# Substitutions in a minibinder against a Nocardia DNA ligase

The surface covered by the binder on this ATP-dependent DNA ligase from Nocardia comprised loops, short stretches of strand and the face of a helix, mixing nonpolar and polar side chains.

Target: MLAISGKPPDSADWAVEMKWDGARILAICRNGQCRLFSRNQRELTASFPDITQAVIDRAGGRELIVDGEVVSQTSTGAPQFGLLQRRLHVRRPSRELLRTVPAQLFAFDLLGQDGVSTMGEAYLTRRERLDALALAGPHLTVPPFWRDVPAEQLLTVAAEHHLEGIVSKRVNSSYRPGRSRSWVKTVLRQRLEAIVVAHLPSGSSATAGFGALVLAAHDPAGELVYLGTVGTGWSNAERRSLRAQFDRLAAAEPTIAGPVPHTVAAAARWIHPGLVATIEYREATIGGLRHPSWIGLRDDIDPDQVFLP

Starting binder, 68 residues: SIPELEARLRELLANATEETLEEIRELAAELKSEYEKENEEDDDYEVKSIPYFLAGVILDIPIKLKRN

A model of the two together, with the target as the first chain:
């Protein structure tokens, strides 16, 4: 179930949760095994042995289907997606990686219990069942929800704690696959996914780095077209790591269709489209993104599913 | 110990109610003190747990809104 963007609803018909900044995960636990699936149905089980073991332990032999967010924490404890990307594509992570990039599953919904679907039940009923399972433990958290707190105050608290925002969920809604008006997300800044299709040189580090990245997305016809550029949001260490990945994906010819600004086309160092990133921005215009900033790579998102806003 | 305090806080957060908020506050304060002691002994010890972070979020929500 995917939220629509909007202002938080202002009635007692809605519960509010914090919006956790990570990767959406479906956990399926049965027969003493736990399997994890991303939004695009890619299996991530091997990347998170810490989480799968925690779910097995807390399930206690029960069969469960749990919807949640996998997060990794900063030194202050706050979830941060950029840190999580170091885990998402690493199969059978080393003990060192497990220790330096700890992961948590924030389980916020229950879709199945003991072979019976709970998707047809109301949100509050699913949350009561989820809470009754007592799943909380190492690497596994059941985050709270609120009914009697104004959403604006929760959004203020989210801002103070550097969270992405809030999600309002209709208390009587069933769970259904796909986008639903029964879940409304309210984010503190706009974000989109985009495909990296080229890098542009910087005047001071053209040989070892890059100054900006060229972004693309699919149009309604399915063609990969120019979306804009991003020139900020990474550390020097992250810039070097990204450049090494771009060098492995180098393409001899432009990898997008349609018009590209002449200054971009003249300087572009094209790469094969396979890297999806989250970009934070103020607004999208015909000319591109206003005030774009790089958030991080999204190994959990299929490039073929990245469309213009 | 930090692991024991974190485990107890995790337990309270799983069943957080208006009646348990004061105990959550007390445990979070004790954890903060223990983290500060570890920082003084090890300059690289800066990682706080998810239960401590989540307690901070919950405690910043106005108490008066939960009396109804």
């Amino acid at each position: 179930m995917l939220a629509i963007s909007g202002k938080p609803p202002d009635s007692a018909d809605w519960a509010v949760e914090m919006k956790w900044d990570g990767a959406r995960i479906l956990a399926i636990c049965r027969n003493g095994q736990c399997r994890l699936f991303s939004r695009n149905q890619r299996e991530l089980t091997a990347s998170f042995p810490d989480i799968t073991q925690a779910v097995i332990d807390r399930a206690g032999g029960r069969e469960l289907i749990v919807d949640g967010e996998v997060v990794s924490q900063t030194s202050t404890g706050a979830p941060q997606f950029g840190l999580l990307q170091r885990r998402l594509h690493v199969r059978r992570p080393s003990r060192e990686l497990l220790r330096t990039v700890p992961a948590q599953l924030f389980a916020f919904d229950l879709l199945g219990q003991d072979g019976v679907s709970t998707m047809g039940e109301a949100y509050l009923t699913r949350r009561e069942r989820l809470d009754a399972l007592a799943l909380a433990g190492p690497h596994l958290t059941v985050p709270p929800f609120w009914r009697d707190v104004p959403a604006e105050q929760l959004l203020t608290v989210a801002a103070e704690h550097h969270l992405e925002g809030i999600v309002s969920k209709r208390v009587n809604s069933s769970y259904r696959p796909g986008r639903s008006r029964s879940w409304v997300k309210t984010v503190l800044r706009q974000r989109l996914e985009a495909i990296v299709v080229a890098h542009l040189p910087s005047g001071s580090s053209a040989t070892a780095g890059f100054g900006a990245l060229v972004l693309a997305a699919h149009d309604p016809a399915g063609e990969l077209v120019y979306l804009g550029t991003v020139g900020t949001g990474w550390s020097n260490a992250e810039r070097r790591s990204l450049r090494a990945q771009f060098d492995r994906l180098a393409a001899a010819e432009p990898t997008i269709a349609g018009p590209v600004p002449h200054t971009v086309a003249a300087a572009a160092r094209w790469i094969h489209p396979g890297l999806v990133a989250t970009i934070e921005y103020r607004e999208a215009t015909i000319g591109g993104l206003r005030h774009p900033s790089w958030i991080g790579l999204r190994d959990d998102i299929d490039p073929d599913q990245v469309f213009l806003p | 110990s930090i692991p024991e305090l974190e485990a107890r806080l995790r337990e309270l957060l799983a069943n957080a109610t208006e009646e348990t908020l004061e105990e959550i506050r007390e445990l979070a304060a004790e954890l903060k003190s223990e983290y500060e002691k570890e920082n003084e002994e090890d300059d690289d010890y800066e990682v706080k747990s998810i239960p401590y972070f989540l307690a901070g979020v919950i405690l910043d929500i106005p108490i008066k809104l939960k009396r109804n």

All structures and effects described here were predicted by models, and none was tested experimentally. Each design was made from, and compared with, the best binder so far, called the template. Substitutions always refer to the binder.

1. Ile50→Thr altered the third helix of the starting binder, which had no reliable placement on the target. The substitution likely made a tighter binder, and the design became the template. Thr50 lay against target Gln104 and Phe106, suggesting that a small hydroxyl-bearing side chain suited this partly polar patch.

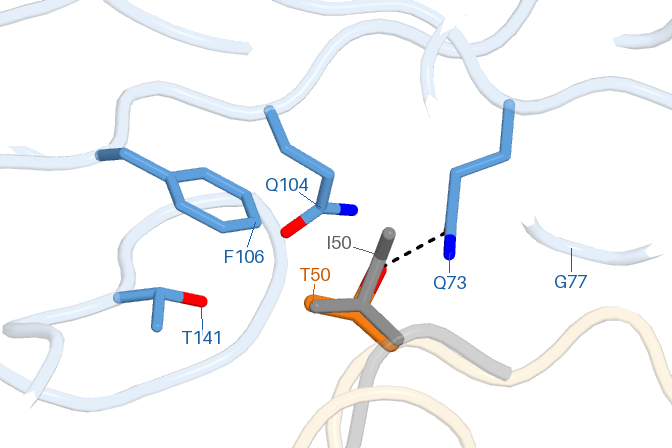
Ile50→Thr near target Gln73, Gln104 and Phe106, with the old side chain gray, the new one orange and target residues blue. In every panel, a dashed line is a polar contact in that particular model; the text counts only contacts that most of the models share.

2. Glu46→Pro, Leu54→Ile, Val57→Ile and Lys64→Tyr came together. Glu46 had touched target Ser75 and Thr76, Leu54 target Trp20, and Val57 target Met18 and His161; Lys64 had no steady partner. Predicted affinity improved, and all four were kept. Ile54 added target Pro144 and Ile57 added target Trp20, while Pro46 and Tyr64 made no lasting contact. Fuller nonpolar packing may have outweighed a lost hydrogen bond between the binder's Gly56 backbone and target His161.

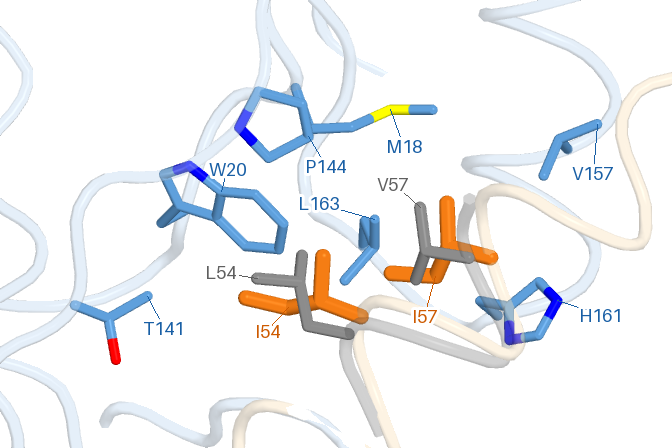
Val57→Ile and Leu54→Ile beside target Met18, Trp20, Pro144 and His161.

3. Ala16→Pro and Lys48→Val changed loop residues without steady contacts, while Asp60→Lys replaced a residue that touched target Val157, hydrogen-bonded to His161 and lay near Glu160. The modelled binder held the target more firmly and became the template. Val48 met target Thr76, and Lys60 rested on target Val157 and His161. Relief of repulsion between the two carboxylates plausibly contributed.

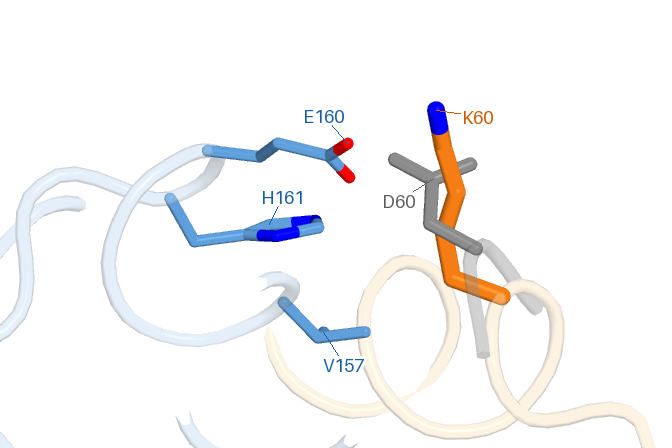
Asp60→Lys beside target Val157, Glu160 and His161.

4. This design combined Pro46→Ile, Val47→Asp, Val48→Ile and Ile61→Ser. Pro46 and Val47 had grazed target Ser75, Val48 had touched target Thr76, and Ile61 had covered target Trp146, Val149 and Leu154. The variant showed a large predicted affinity loss and was dropped. It could not be placed reliably. A polar serine facing nonpolar residues was one possible cause, the altered loop another.

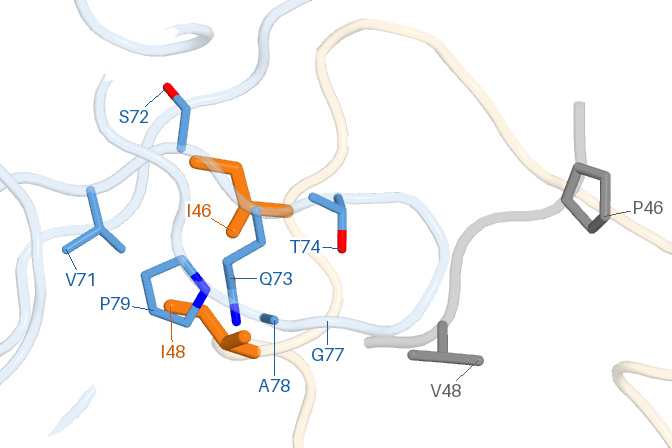
Val48→Ile and Pro46→Ile, overlaid on the template's pose, near target Gln73, Thr74 and Gly77.

5. Arg10→Trp, Val47→Arg, Ile57→Ser and Tyr64→Lys followed. Arg10 had lain along target Ala136 to Pro138, and Ile57 against target Trp20, Trp146 and His161; Val47 and Tyr64 had brushed target Ser75 and Trp146, respectively. The set likely made a far looser binder and was discarded. No dependable pose emerged, perhaps because serine could not fill the space among the aromatic rings.

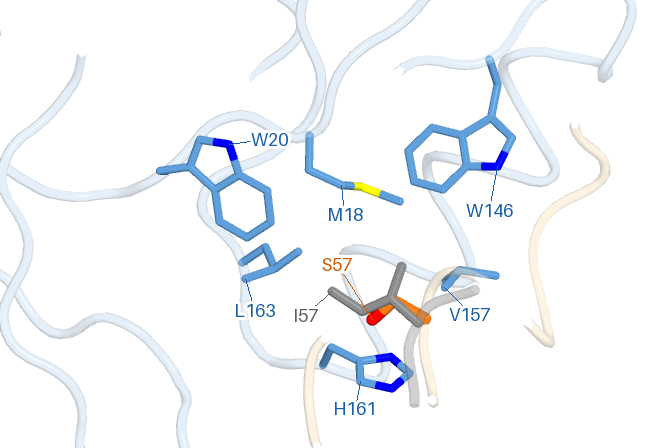
Ile57→Ser, overlaid on the template's pose, among target Trp20, Trp146 and His161.

6. Arg10→Glu, Ile54→Leu and Lys60→Tyr replaced residues touching, in order, target Ala136 to Pro138, Trp20 and Pro144, and Val157 and His161. Predicted affinity was greatly reduced, and the template stood. Without a credible pose, contacts could not explain the loss, although the binder had given up two positive charges at the interface.

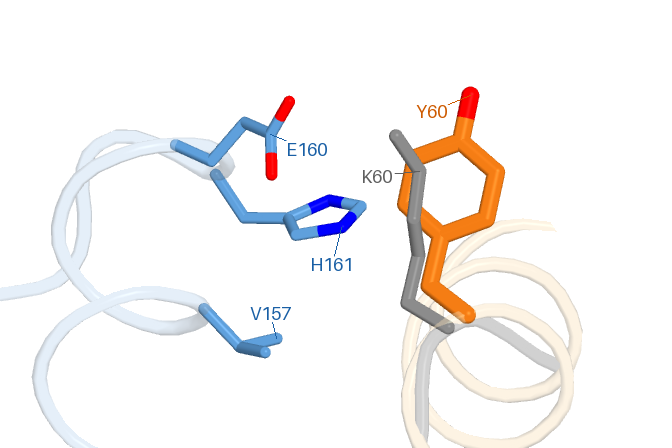
Lys60→Tyr beside target Val157, Glu160 and His161.

7. Val48→Thr, Ile57→Phe and Lys60→His changed the respective partners of target Thr76, of Trp20, Trp146 and His161, and of Val157 and His161. The binder was predicted to hold the target far less firmly and was set aside. Its placement became uncertain. Phenylalanine may have crowded the aromatic cluster, though its effect was not isolated.

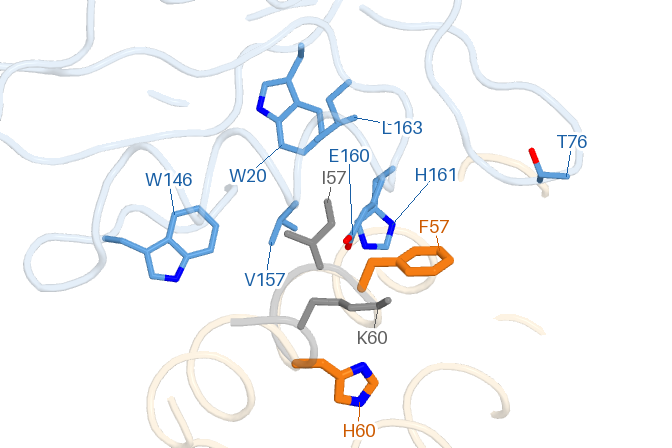
Ile57→Phe and Lys60→His near target Trp20, Trp146, Val157 and His161.

8. Ile63→Lys replaced a third-helix residue that only skimmed target Val149. The variant showed a predicted affinity gain and was carried forward. Lys63 had no steady partner, but binder Ile57 gained target Met18 while binder Lys60 lost target His161. A charged side chain probably suited this peripheral position better than a hydrophobic one.

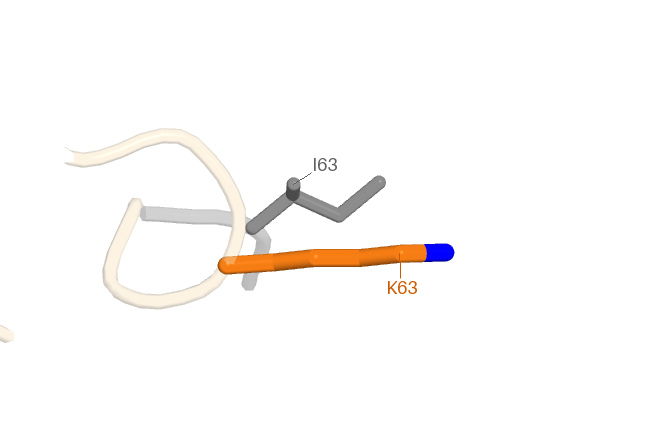
Ile63→Lys, with no target residue near enough to draw.

9. Arg10→Glu was made alone in the first helix, where arginine had touched target Gly137 and Pro138. It likely made a looser binder and was not kept. Glu10 touched only target Ala136, suggesting that the longer, positive arginine fitted this loop better.

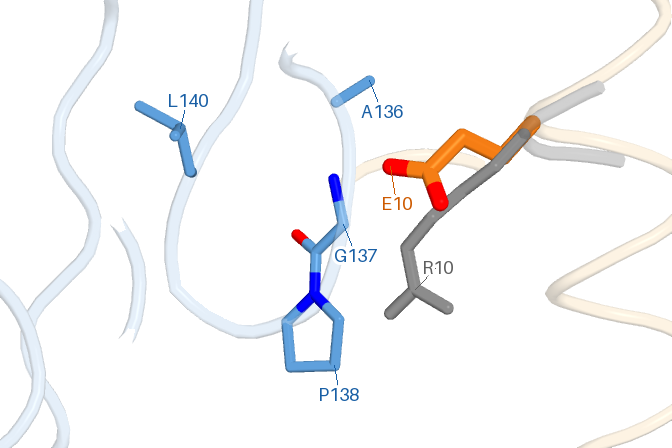
Arg10→Glu beside target Ala136, Gly137 and Pro138.

10. Val47→Leu, Gly56→Asp, Ile61→Ala and Arg67→Lys were combined. Val47 had touched target Ser75, Gly56 had grazed target His161, Ile61 had covered target Trp146, Val149, Leu154 and Val157, and Arg67 had lain near target Arg147. Computed affinity improved, giving a new template. Asp56 hydrogen-bonded to target His161, and Ala61 kept only target Trp146, adding a backbone hydrogen bond to it. Leu47 and Lys67 lacked steady partners, while binder Val48 moved from target Thr76 to Gln73 and Ser75, losing a backbone bond. The new hydrogen bonds and reduced charge repulsion may have offset the losses.

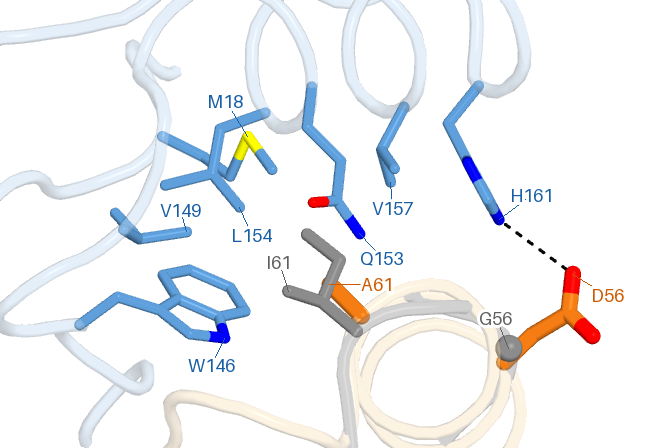
Ile61→Ala and Gly56→Asp near target Trp146, Val149, Leu154 and His161.

11. Glu18→Ala and Glu26→Arg in the second helix accompanied Ser49→Lys in a loop; none of the old residues had steady target contacts. The modelled binder held the target less firmly and was dropped. Lys49 hydrogen-bonded to the backbone of target Ser75, but binder Val48 left target Gln73 and Ser75 for Pro102, and binder Thr50 lost target Gln104. This rearrangement, or the added positive charge, may have been responsible.

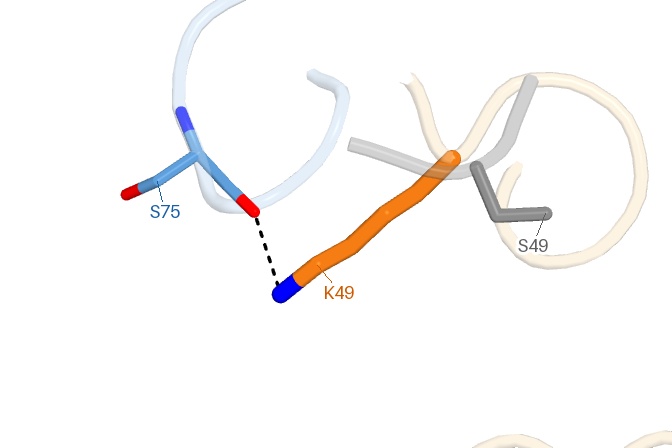
Ser49→Lys beside target Ser75.

12. Val48→Tyr changed the loop residue resting on target Gln73 and Ser75. The variant showed a large predicted affinity loss, and the template remained. Tyr48 met target Thr76 instead, binder Tyr45 lost target Thr100, and binder Ile54 traded target Thr141 for Trp20. The ring was perhaps too bulky for the meeting of the two loops.

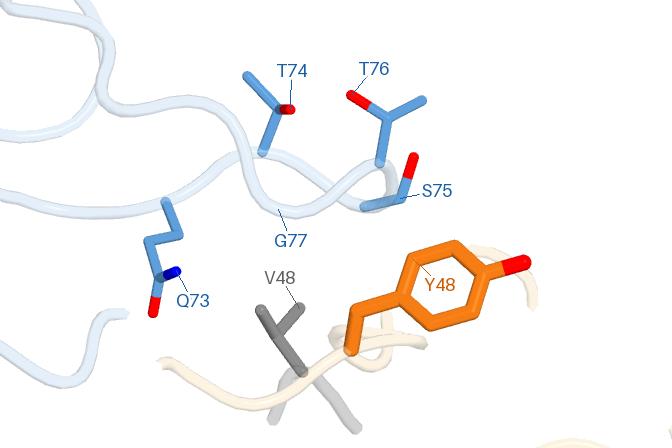
Val48→Tyr beside target Gln73, Ser75 and Thr76.

13. Pro3→Glu, Ser49→Lys and Pro62→Ala replaced residues with no persistent target contact. They likely made a tighter binder, and all were retained. The new residues also lacked partners, but the pose shifted: binder Leu47 and Val48 formed backbone-to-backbone hydrogen bonds with target Ser75, and Val48 returned to target Thr76. Removing helical prolines may have let the binder settle differently.

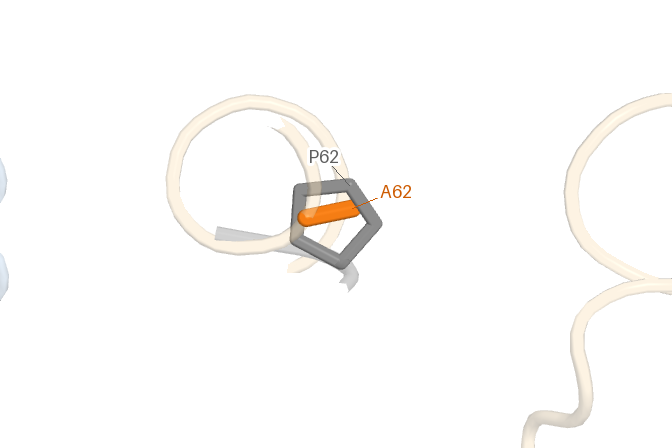
Pro62→Ala, with no target residue close enough to show.

14. Ser33→Glu and Asn39→Gly accompanied two reversions, Thr50→Ile and Ala62→Pro. Only Thr50 had engaged the target, hydrogen-bonding to its Gln73 and touching Gln104, Phe106 and Thr141. Expected affinity was sharply reduced, and the design was discarded. Like the starting binder, which also carried Ile50, it had no reliable placement. This pointed to the lost hydroxyl, though the other substitutions may have contributed.

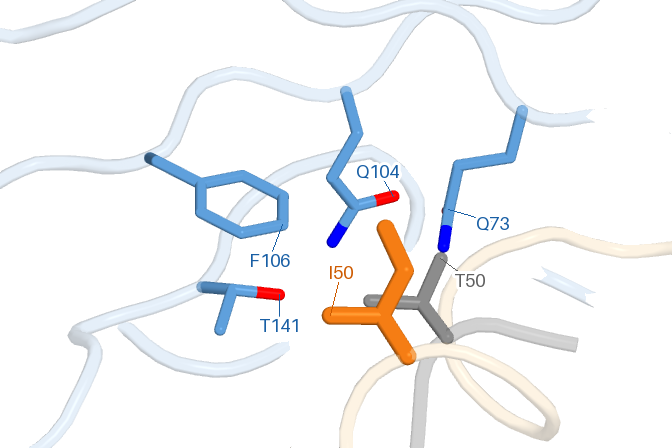
Thr50→Ile among target Gln73, Gln104, Phe106 and Thr141.

15. Phe53→Ser, Ala61→Lys and Tyr64→Leu all lay in the third helix. Phe53 had spanned target Gly77, Ala78, Pro79, His161 and Leu163; Ala61 had touched target Trp146, and Tyr64 target Gln153. The binder was predicted to hold the target much less firmly and was not kept. No trustworthy pose remained, plausibly because a broad aromatic contact was removed and a charge faced nonpolar surface.

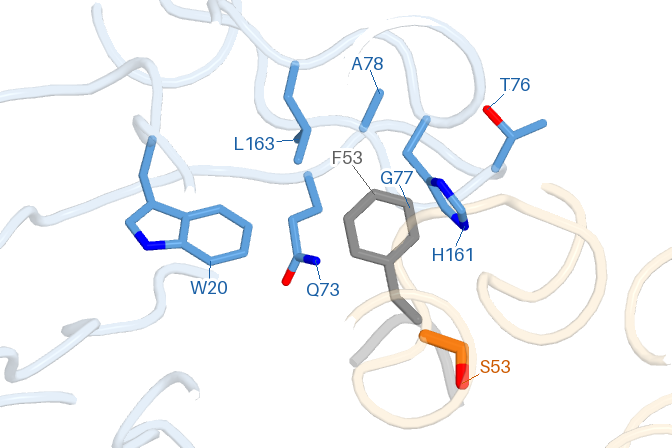
Phe53→Ser, overlaid on the template's pose, near target Gly77, Ala78, His161 and Leu163.

16. Pro46→Gln, Lys60→Ser and Ala61→Phe were made together. Pro46 had brushed target Ser75, Lys60 had rested on target Val157 and His161, and Ala61 on target Trp146. The variant showed a large predicted affinity loss and was dropped. Gln46 reached target Pro102, and Phe61 added target Val149, Gln153, Leu154 and Val157, but Ser60 scarcely reached lysine's former partners. The pose shifted, breaking the backbone pairing with target Ser75. The larger ring may have displaced a helix already less supported at position 60.

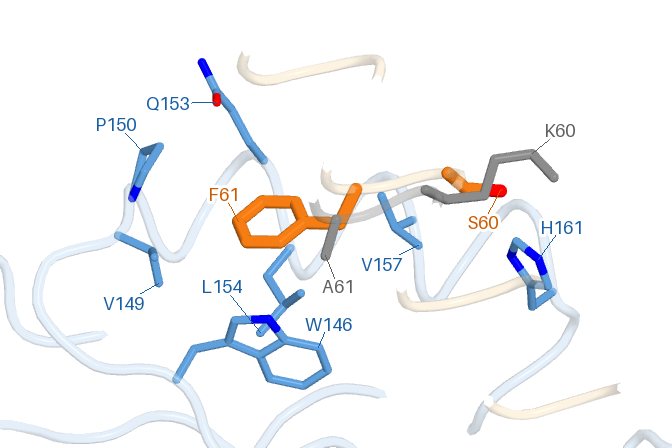
Ala61→Phe and Lys60→Ser near target Trp146, Val149, Val157 and His161.

Design 13 was the best overall, with predicted binding far better than that of the start.

Final binder: SIEELEARLRELLANPTEETLEEIRELAAELKSEYEKENEEDDDYPLVKTPYFIADIILKAAKYLKKN

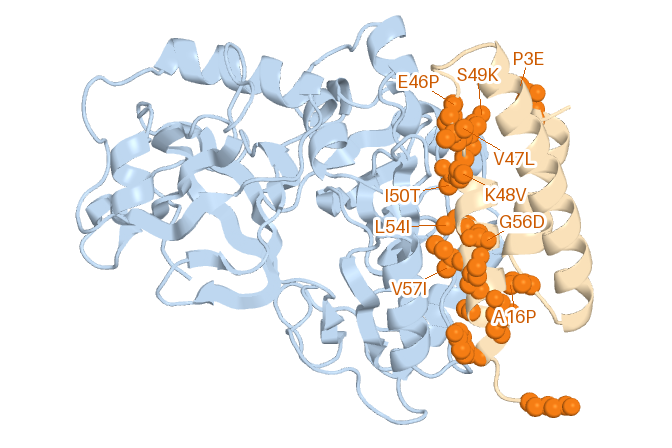
The final complex, with the target pale blue, the binder pale orange and side chains that differ from the start as orange spheres.

The predictions favored a binder helix presenting Phe53, Ile54 and Ile57 to the largely nonpolar surface around target Trp20, Pro79 and Trp146. Polar residues bordered this core: Thr50 bonded to target Gln73, Asp56 bonded to target His161, and Lys60 replaced an acid near target Glu160. Arg10 lay along the target loop at Gly137, alanine sufficed at position 61, and Leu47 and a compact Val48 paired their backbones with target Ser75. Lysine was preferred to isoleucine at peripheral position 63.

The clearest binder residues to avoid, each compared singly, were Glu10, Tyr48 and Ile50. Combined substitutions argued less directly against serine at 53, serine or phenylalanine at 57, serine, lysine or phenylalanine at 61, proline at 62, and the loss of Lys60.